Client: What surface does this antibody Fv cover on its target, a HEPN domain-containing protein from Chloroflexota?

Target: MSRFIPAAERIRRAHKLILKARDLPVPAEFGKYNLTYIAEVKDLLQQARDLVKFIPYTPTATDEMKAEVKQIFEDADLANQELLH

Starting design: VH: DVQLQESGPSLVKPSQTLSLTCSVTGDSVSLRRRSWIRKFPGNRLEYMGFVGQNGKAHYNPSLKSRISITRDTSKNQYYLDLNSVTTEDTATYYCANYGYDYWGQGTLVTVSA VL: DIVLTQSPATLSVTPGNSVSLSCRASQSVVFLLHWYQQKSHESPRLLIKYADERLSGIPSRFSGSGSGTDFTLSINSVETEDFGMYFCQQTRITPSTFGGGTKLEIK

Structure prediction before any mutation:
Amino acid sequence: MSRFIPAAERIRRAHKLILKARDLPVPAEFGKYNLTYIAEVKDLLQQARDLVKFIPYTPTATDEMKAEVKQIFEDADLANQELLH
Amino acid sequence: DVQLQESGPSLVKPSQTLSLTCSVTGDSVSLRRRSWIRKFPGNRLEYMGFVGQNGKAHYNPSLKSRISITRDTSKNQYYLDLNSVTTEDTATYYCANYGYDYWGQGTLVTVSA
Amino acid sequence: DIVLTQSPATLSVTPGNSVSLSCRASQSVVFLLHWYQQKSHESPRLLIKYADERLSGIPSRFSGSGSGTDFTLSINSVETEDFGMYFCQQTRITPSTFGGGTKLEIK
């Protein structure tokens, strides 16, 4: 591991990826059913989950960190539902 | 350029419903989460709620029994209805994106007998 | 609800000097804290999002710092167009809340 991203920075980046997904322009062609748009939304949301998914299982995980990871997964699921459904 | 513009009455009587319209130009109303915020006399700002990109609304719990936020994509507008108003609802009402990067000009609504 | 306490309530400054405005949260908002400017008869203008990210078009003399419960907006070399109200807002915990504001006025 030549680079570590601290847990706090992973959490920050995950929140920003979810917000970026919500800010993606909906294409004129096919709207929310555009396959490129769907793929971009899902990719950003999955990157957010992947950044934080192991934090709760680390020896240094605080209750605050665990709660924030739970919030990130809930935010990603909500964004997926609101953008793609 | 995205623009938001509030419209509606400037005077509402107590117990009536305050109804405001936000007209959106420059993007579709469904592209962003669209919110209502109000500023009371004395510079206190209060988040009221938003309508999500799928049309579901989310409200400040302090207002949940009285507030409705809806939208009409064919008119590119979204709306605030606040029921059973009192003089304590006198404020400048703003429409804004939930990211709060774009705000309307604000409209003063006075609740008075 | 998270209470945001801004201090001082009023800050008098001579143009060219630097100032710092404080926002303190009643519980941690991590970094989900944003700063607004509002001049008389205008709508709020977002300056800084996520504690330290300046929006495009905002002068570099504005900067934000802090995390958790203590946040600072700094204005280096205040200009005459900077006078007005400044508000902080948190978006970590529903409902989103705003601070009571700091008035920046000419000394």

Consultant: A mostly helical face that mixes charged and hydrophobic side chains. All structures and outcomes here are computed, not measured. H: and L: mark the binder's heavy and light chains, each numbered sequentially; target residues have no prefix.

Client: For the first round, what is the expected effect of H:arginine 32 to lysine, H:lysine 56 to asparagine and L:leucine 32 to phenylalanine?

Consultant: They are expected to enhance binding, and form the working design. L:Phe32 rests against His15, where leucine had no stable contact. H:Lys32 loses arginine's faint touch on Arg22 and Asp23, H:Asn56 stays clear, and L:Ser28 loses its hydrogen bond to Glu64. Ring packing may help, but no mutation is isolated.

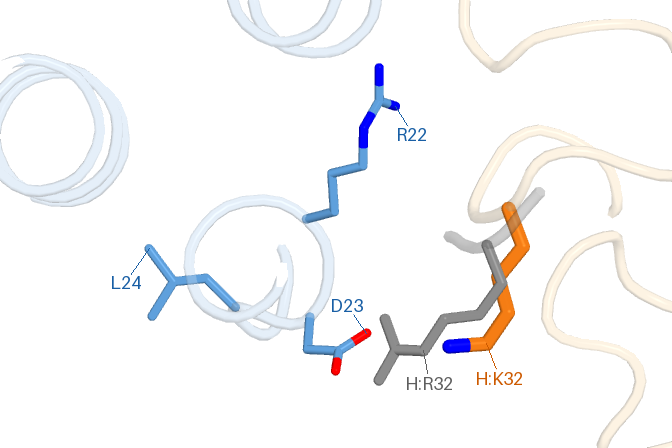
H:arginine 32 to lysine near Arg22, Asp23 and Leu24, with the old side chain gray, the new orange and the target blue. Only one of the repeated predictions is pictured each time, with dashes for its possible hydrogen bonds; the text follows the consensus of the predictions, so the two can differ.

Client: Do H:leucine 31 to asparagine and L:isoleucine 93 to threonine weaken the interaction?

Consultant: No, it is predicted to tighten, so both stay. H:Asn31 only grazes Val26, which leucine packed against, and L:93 has no lasting contact either way. The contacts don't explain the gain.

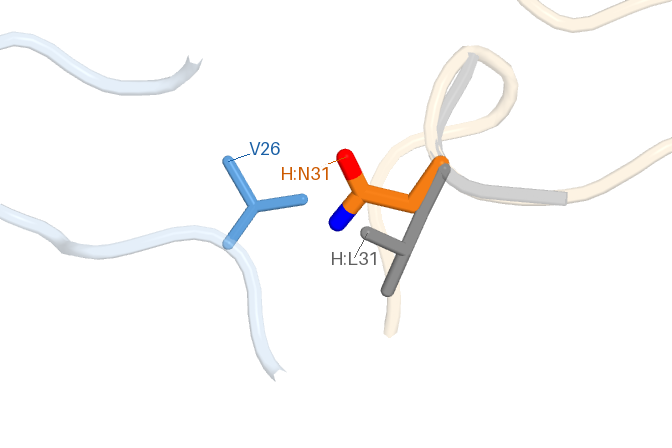
H:leucine 31 to asparagine beside Val26.

Client: True or false: L:phenylalanine 31 to tyrosine with L:arginine 92 to glycine makes a weaker binder.

Consultant: True, as modelled, so neither is kept. The ring at L:31 shifts from Arg12, His15 and Lys16 to Ala8 and Arg12, and glycine cannot replace arginine's salt bridge to Glu68. These losses seem to outweigh new contacts by H:Gln53, L:Ser28 and L:Val30.

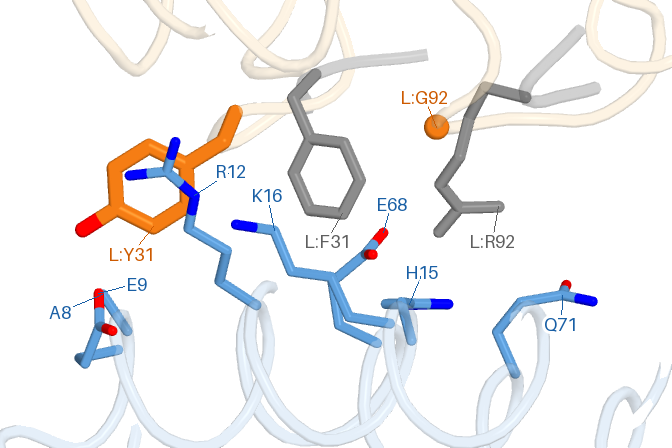
L:phenylalanine 31 to tyrosine and L:arginine 92 to glycine, with Ala8, Arg12, His15, Lys16 and Glu68.

Client: Do H:histidine 58 to tyrosine and H:aspartate 101 to alanine render the binder less effective?

Consultant: No, more effective by prediction, and both carry forward. Histidine brushed Glu82, whereas neither new residue engages the target. Meanwhile H:Arg33 trades packing against Arg22 for a salt bridge with Glu82. That better charge match suggests an indirect benefit.

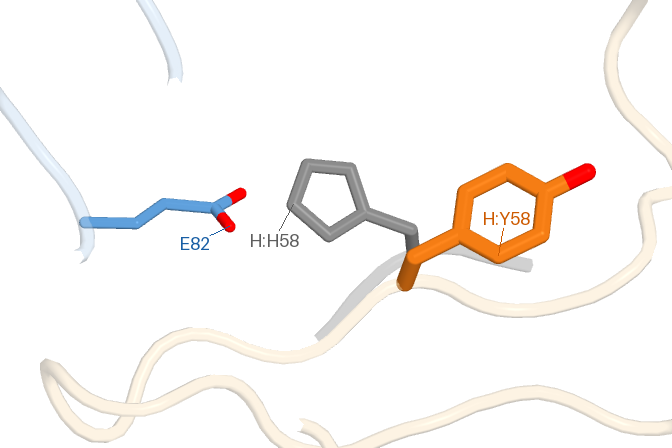
H:histidine 58 to tyrosine near Glu82.

Client: I'm considering ordering H:arginine 33 to tyrosine with L:arginine 92 to tyrosine. Better or worse than the working design?

Consultant: Far worse; predicted binding drops and both are discarded. The arginines paired with Glu82 and Glu68 respectively, and neutral tyrosines cannot form those salt bridges. That is a plausible cause, though the variant has no reliable placement to inspect.

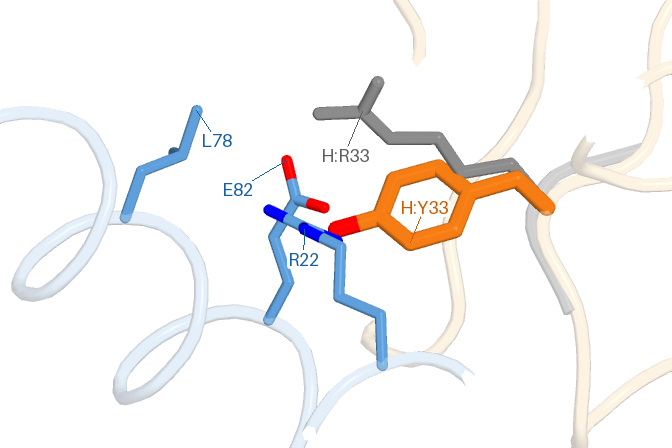
H:arginine 33 to tyrosine, overlaid on the earlier pose, with Arg22, Leu78 and Glu82.

Client: Are H:asparagine 31 to aspartate and L:phenylalanine 31 to tryptophan likely to strengthen binding?

Consultant: No, they are predicted to weaken it greatly, and neither stays. In the working design, H:Asn31 now lies against Val26, and L:Phe31 against Arg12, His15 and Lys16. A charge beside valine or an oversized ring could be responsible, but the new contacts are uncertain.

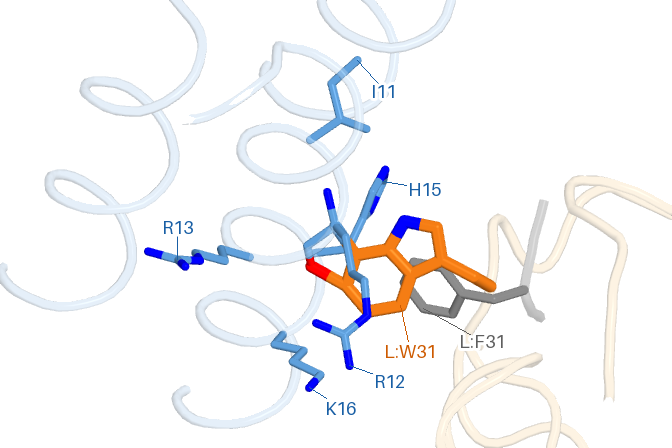
L:phenylalanine 31 to tryptophan among Arg12, His15 and Lys16.

Client: Briefly, what should L:valine 30 to phenylalanine and L:proline 95 to asparagine do?

Consultant: They are expected to enhance binding, and both are adopted. Valine skimmed Glu68, while the larger ring reaches Ile11, Arg12 and His15. L:95 holds no contact before or after. The added packing might help, but this round cannot separate the mutations.

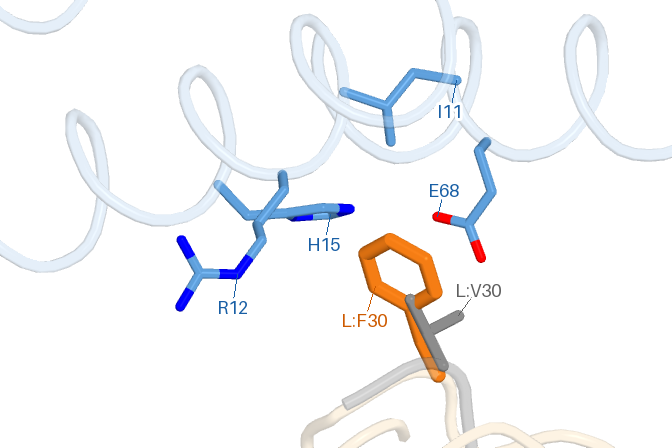
L:valine 30 to phenylalanine with Ile11, Arg12, His15 and Glu68.

Client: Do H:tyrosine 98 to phenylalanine, L:glutamate 53 to tyrosine and L:arginine 92 to lysine weaken the interaction?

Consultant: Yes, severely in the prediction, so all are dropped. Beforehand, H:Tyr98 leans on Arg22, L:Glu53 pairs with Lys16, and L:Arg92 pairs with Glu68 while hydrogen-bonding to Gln71. Removing the acid facing Lys16 may hurt, but no trustworthy arrangement emerges to check.

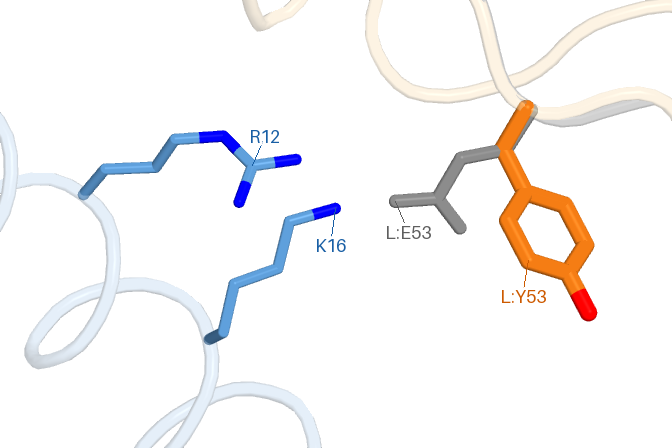
L:glutamate 53 to tyrosine, overlaid on the earlier pose, with Arg12 and Lys16.

Client: True or false: L:phenylalanine 31 to isoleucine, L:tyrosine 50 to phenylalanine and L:arginine 92 to tyrosine make a weaker binder.

Consultant: True, much weaker as computed, and none is retained. They disturb L:Phe31's helix packing, L:Tyr50's contact with Leu19 and L:Arg92's bonds to Glu68 and Gln71. Losing a flat ring and a charge could explain it, though the variant cannot be placed with confidence.

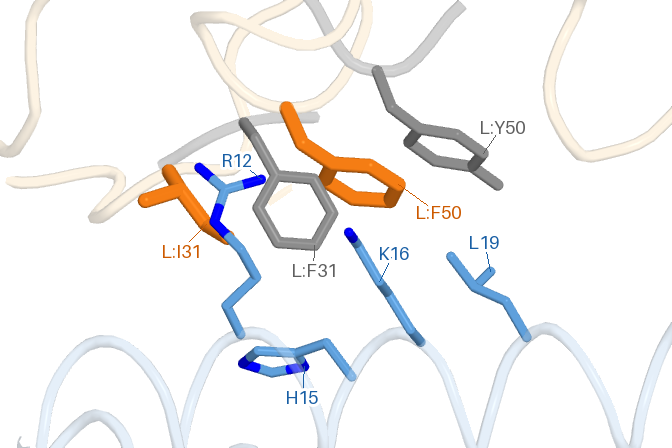
L:phenylalanine 31 to isoleucine and L:tyrosine 50 to phenylalanine, with Arg12, His15, Lys16 and Leu19.

Client: Do H:glutamine 53 to isoleucine and L:arginine 92 to lysine make binding less effective?

Consultant: Yes, less effective by prediction, so the working design stands. Packing at H:53 moves from Leu83 to charged Glu82, a poor partner for isoleucine. L:Lys92 keeps the Glu68 salt bridge but loses Gln71; arginine's broader head may serve both partners better.

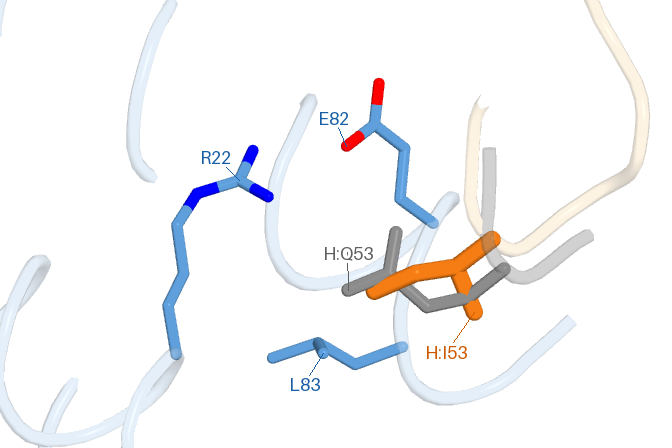
H:glutamine 53 to isoleucine with Arg22, Glu82 and Leu83.

Client: Would a variant with H:phenylalanine 50 to isoleucine, L:phenylalanine 31 to tryptophan and L:arginine 92 to lysine bind better or worse?

Consultant: Far worse, the prediction says, and it is set aside. L:Trp31 keeps Arg12 and His15 but loses Lys16, L:Lys92 loses Glu68 and scarcely reaches Gln71, and H:50 remains out of contact. H:Arg33 and H:Gln53 gain contacts with Arg22, while H:Tyr98 leaves it and H:Arg33's bridge to Glu82 breaks. The lost charge pairing probably contributes.

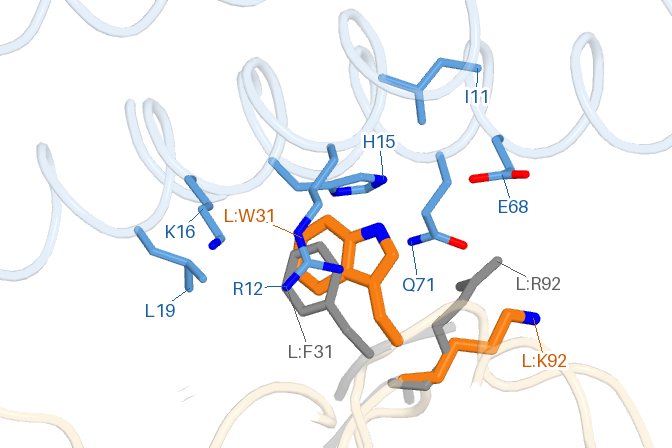
L:phenylalanine 31 to tryptophan and L:arginine 92 to lysine, with Arg12, His15, Lys16, Glu68 and Gln71.

Client: Are H:serine 30 to glycine and L:phenylalanine 30 to valine likely to strengthen binding?

Consultant: No, they are predicted to be about neutral, and are not adopted. H:30 stays off the target. L:Val30 gives up the ring's packing and just brushes His15, while L:Phe32 picks up Leu19. The ring at L:30 therefore looks dispensable.

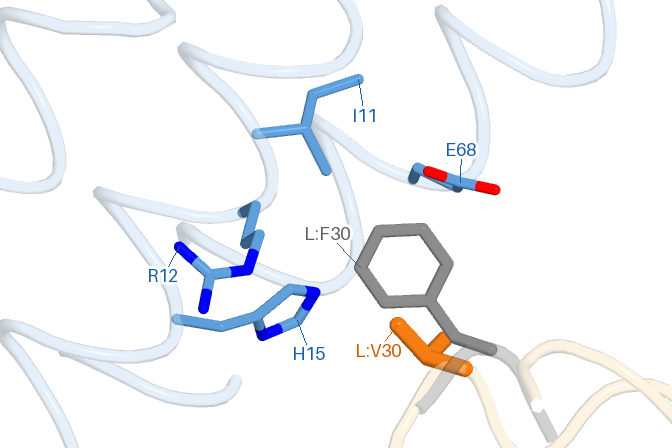
L:phenylalanine 30 to valine with Ile11, Arg12, His15 and Glu68.

Client: What is the expected effect of H:tyrosine 98 to methionine and L:phenylalanine 31 to asparagine?

Consultant: They are expected to diminish binding sharply, so both are rejected. They remove the rings lying against Arg22 and against Arg12, His15 and Lys16. Small, polar asparagine probably covers that helix poorly, but the resulting complex is too uncertain to tell.

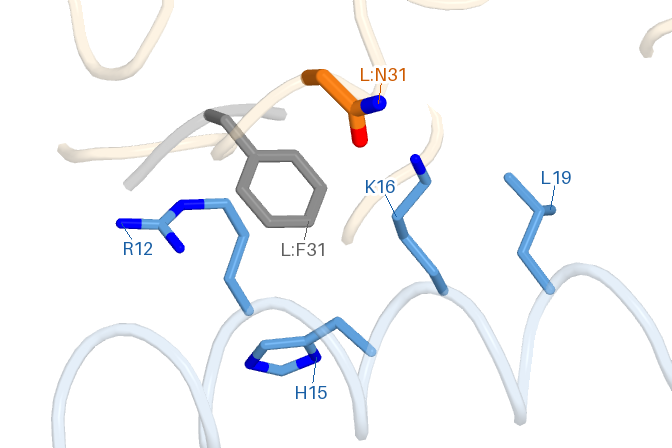
L:phenylalanine 31 to asparagine with Arg12, His15, Lys16 and Leu19.

Client: Do H:glycine 99 to asparagine, L:phenylalanine 30 to valine and L:threonine 91 to valine weaken the interaction?

Consultant: No, the modelled interaction tightens, and all enter the working design. L:Val30 swaps the ring's packing for light touches on His15 and Glu68; the other two sites still lack stable contacts. Elsewhere, H:Lys32 hydrogen-bonds to Leu24's backbone, H:Tyr98 leaves Arg22 to hydrogen-bond with Asp23, and L:Phe31 adds Leu19. The loops may be settling into a better fit.

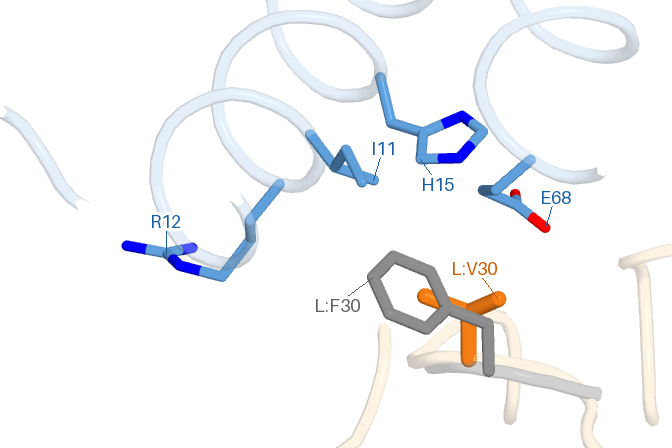
L:phenylalanine 30 to valine near Ile11, Arg12, His15 and Glu68.

Client: True or false: H:serine 28 to leucine with H:tyrosine 100 to phenylalanine makes a weaker binder.

Consultant: False; predicted binding barely shifts, and neither is kept. That fits two positions that don't engage the target before or after.

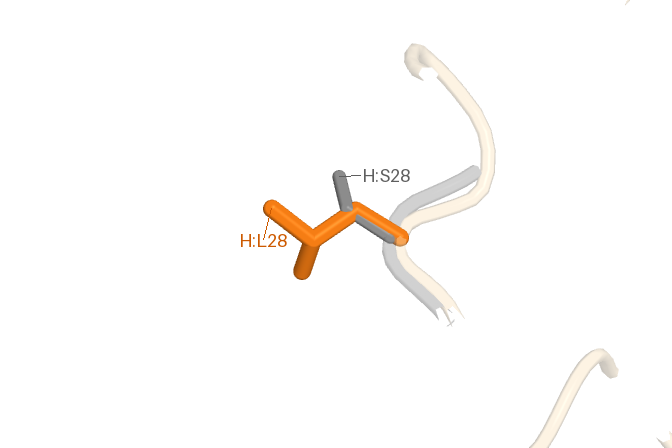
H:serine 28 to leucine, with no target residue close enough to draw.

Client: Which design is best overall?

Consultant: The one from round fourteen, with a confidently modelled interface and far better predicted binding than the start: VH: DVQLQESGPSLVKPSQTLSLTCSVTGDSVSNKRRSWIRKFPGNRLEYMGFVGQNGNAYYNPSLKSRISITRDTSKNQYYLDLNSVTTEDTATYYCANYNYAYWGQGTLVTVSA VL: DIVLTQSPATLSVTPGNSVSLSCRASQSVVFFLHWYQQKSHESPRLLIKYADERLSGIPSRFSGSGSGTDFTLSINSVETEDFGMYFCQQVRTTNSTFGGGTKLEIK

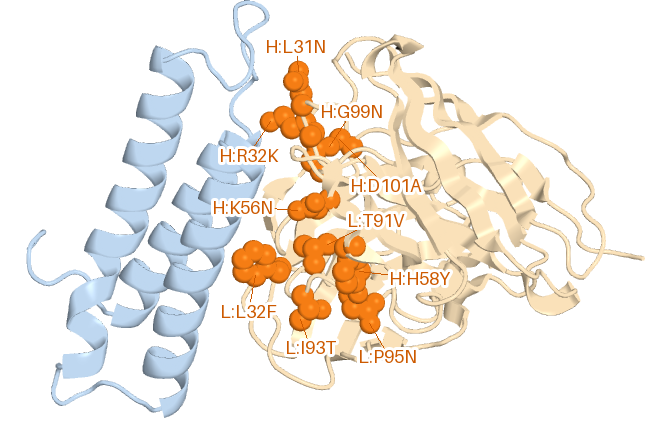
The final complex, target pale blue and binder pale orange, with side chains that differ from the start as orange spheres.

Client: What does this target want from a binder?

Consultant: The predictions favor aromatic rings along the helix from Arg12 to Leu19: L:Phe31, L:Phe32 and L:Tyr50. They favor opposite charges, with L:Arg92 at Glu68, H:Arg33 at Glu82 and L:Glu53 at Lys16. Hydrogen-bond donors complete the fit, H:Lys32 to the backbone of Arg22 and Leu24, and H:Tyr98 to Asp23. Neutral amides pack at H:31 against Val26, and at H:53 and H:54 around Glu82.

The predictions argue most consistently against replacing L:Phe31 or L:Arg92, even with similar residues. Rounds replacing H:Arg33, H:Gln53, H:Tyr98 or L:Glu53 also lose, whereas L:30 accepts valine or phenylalanine. Every round combines mutations, so each position's share remains an inference.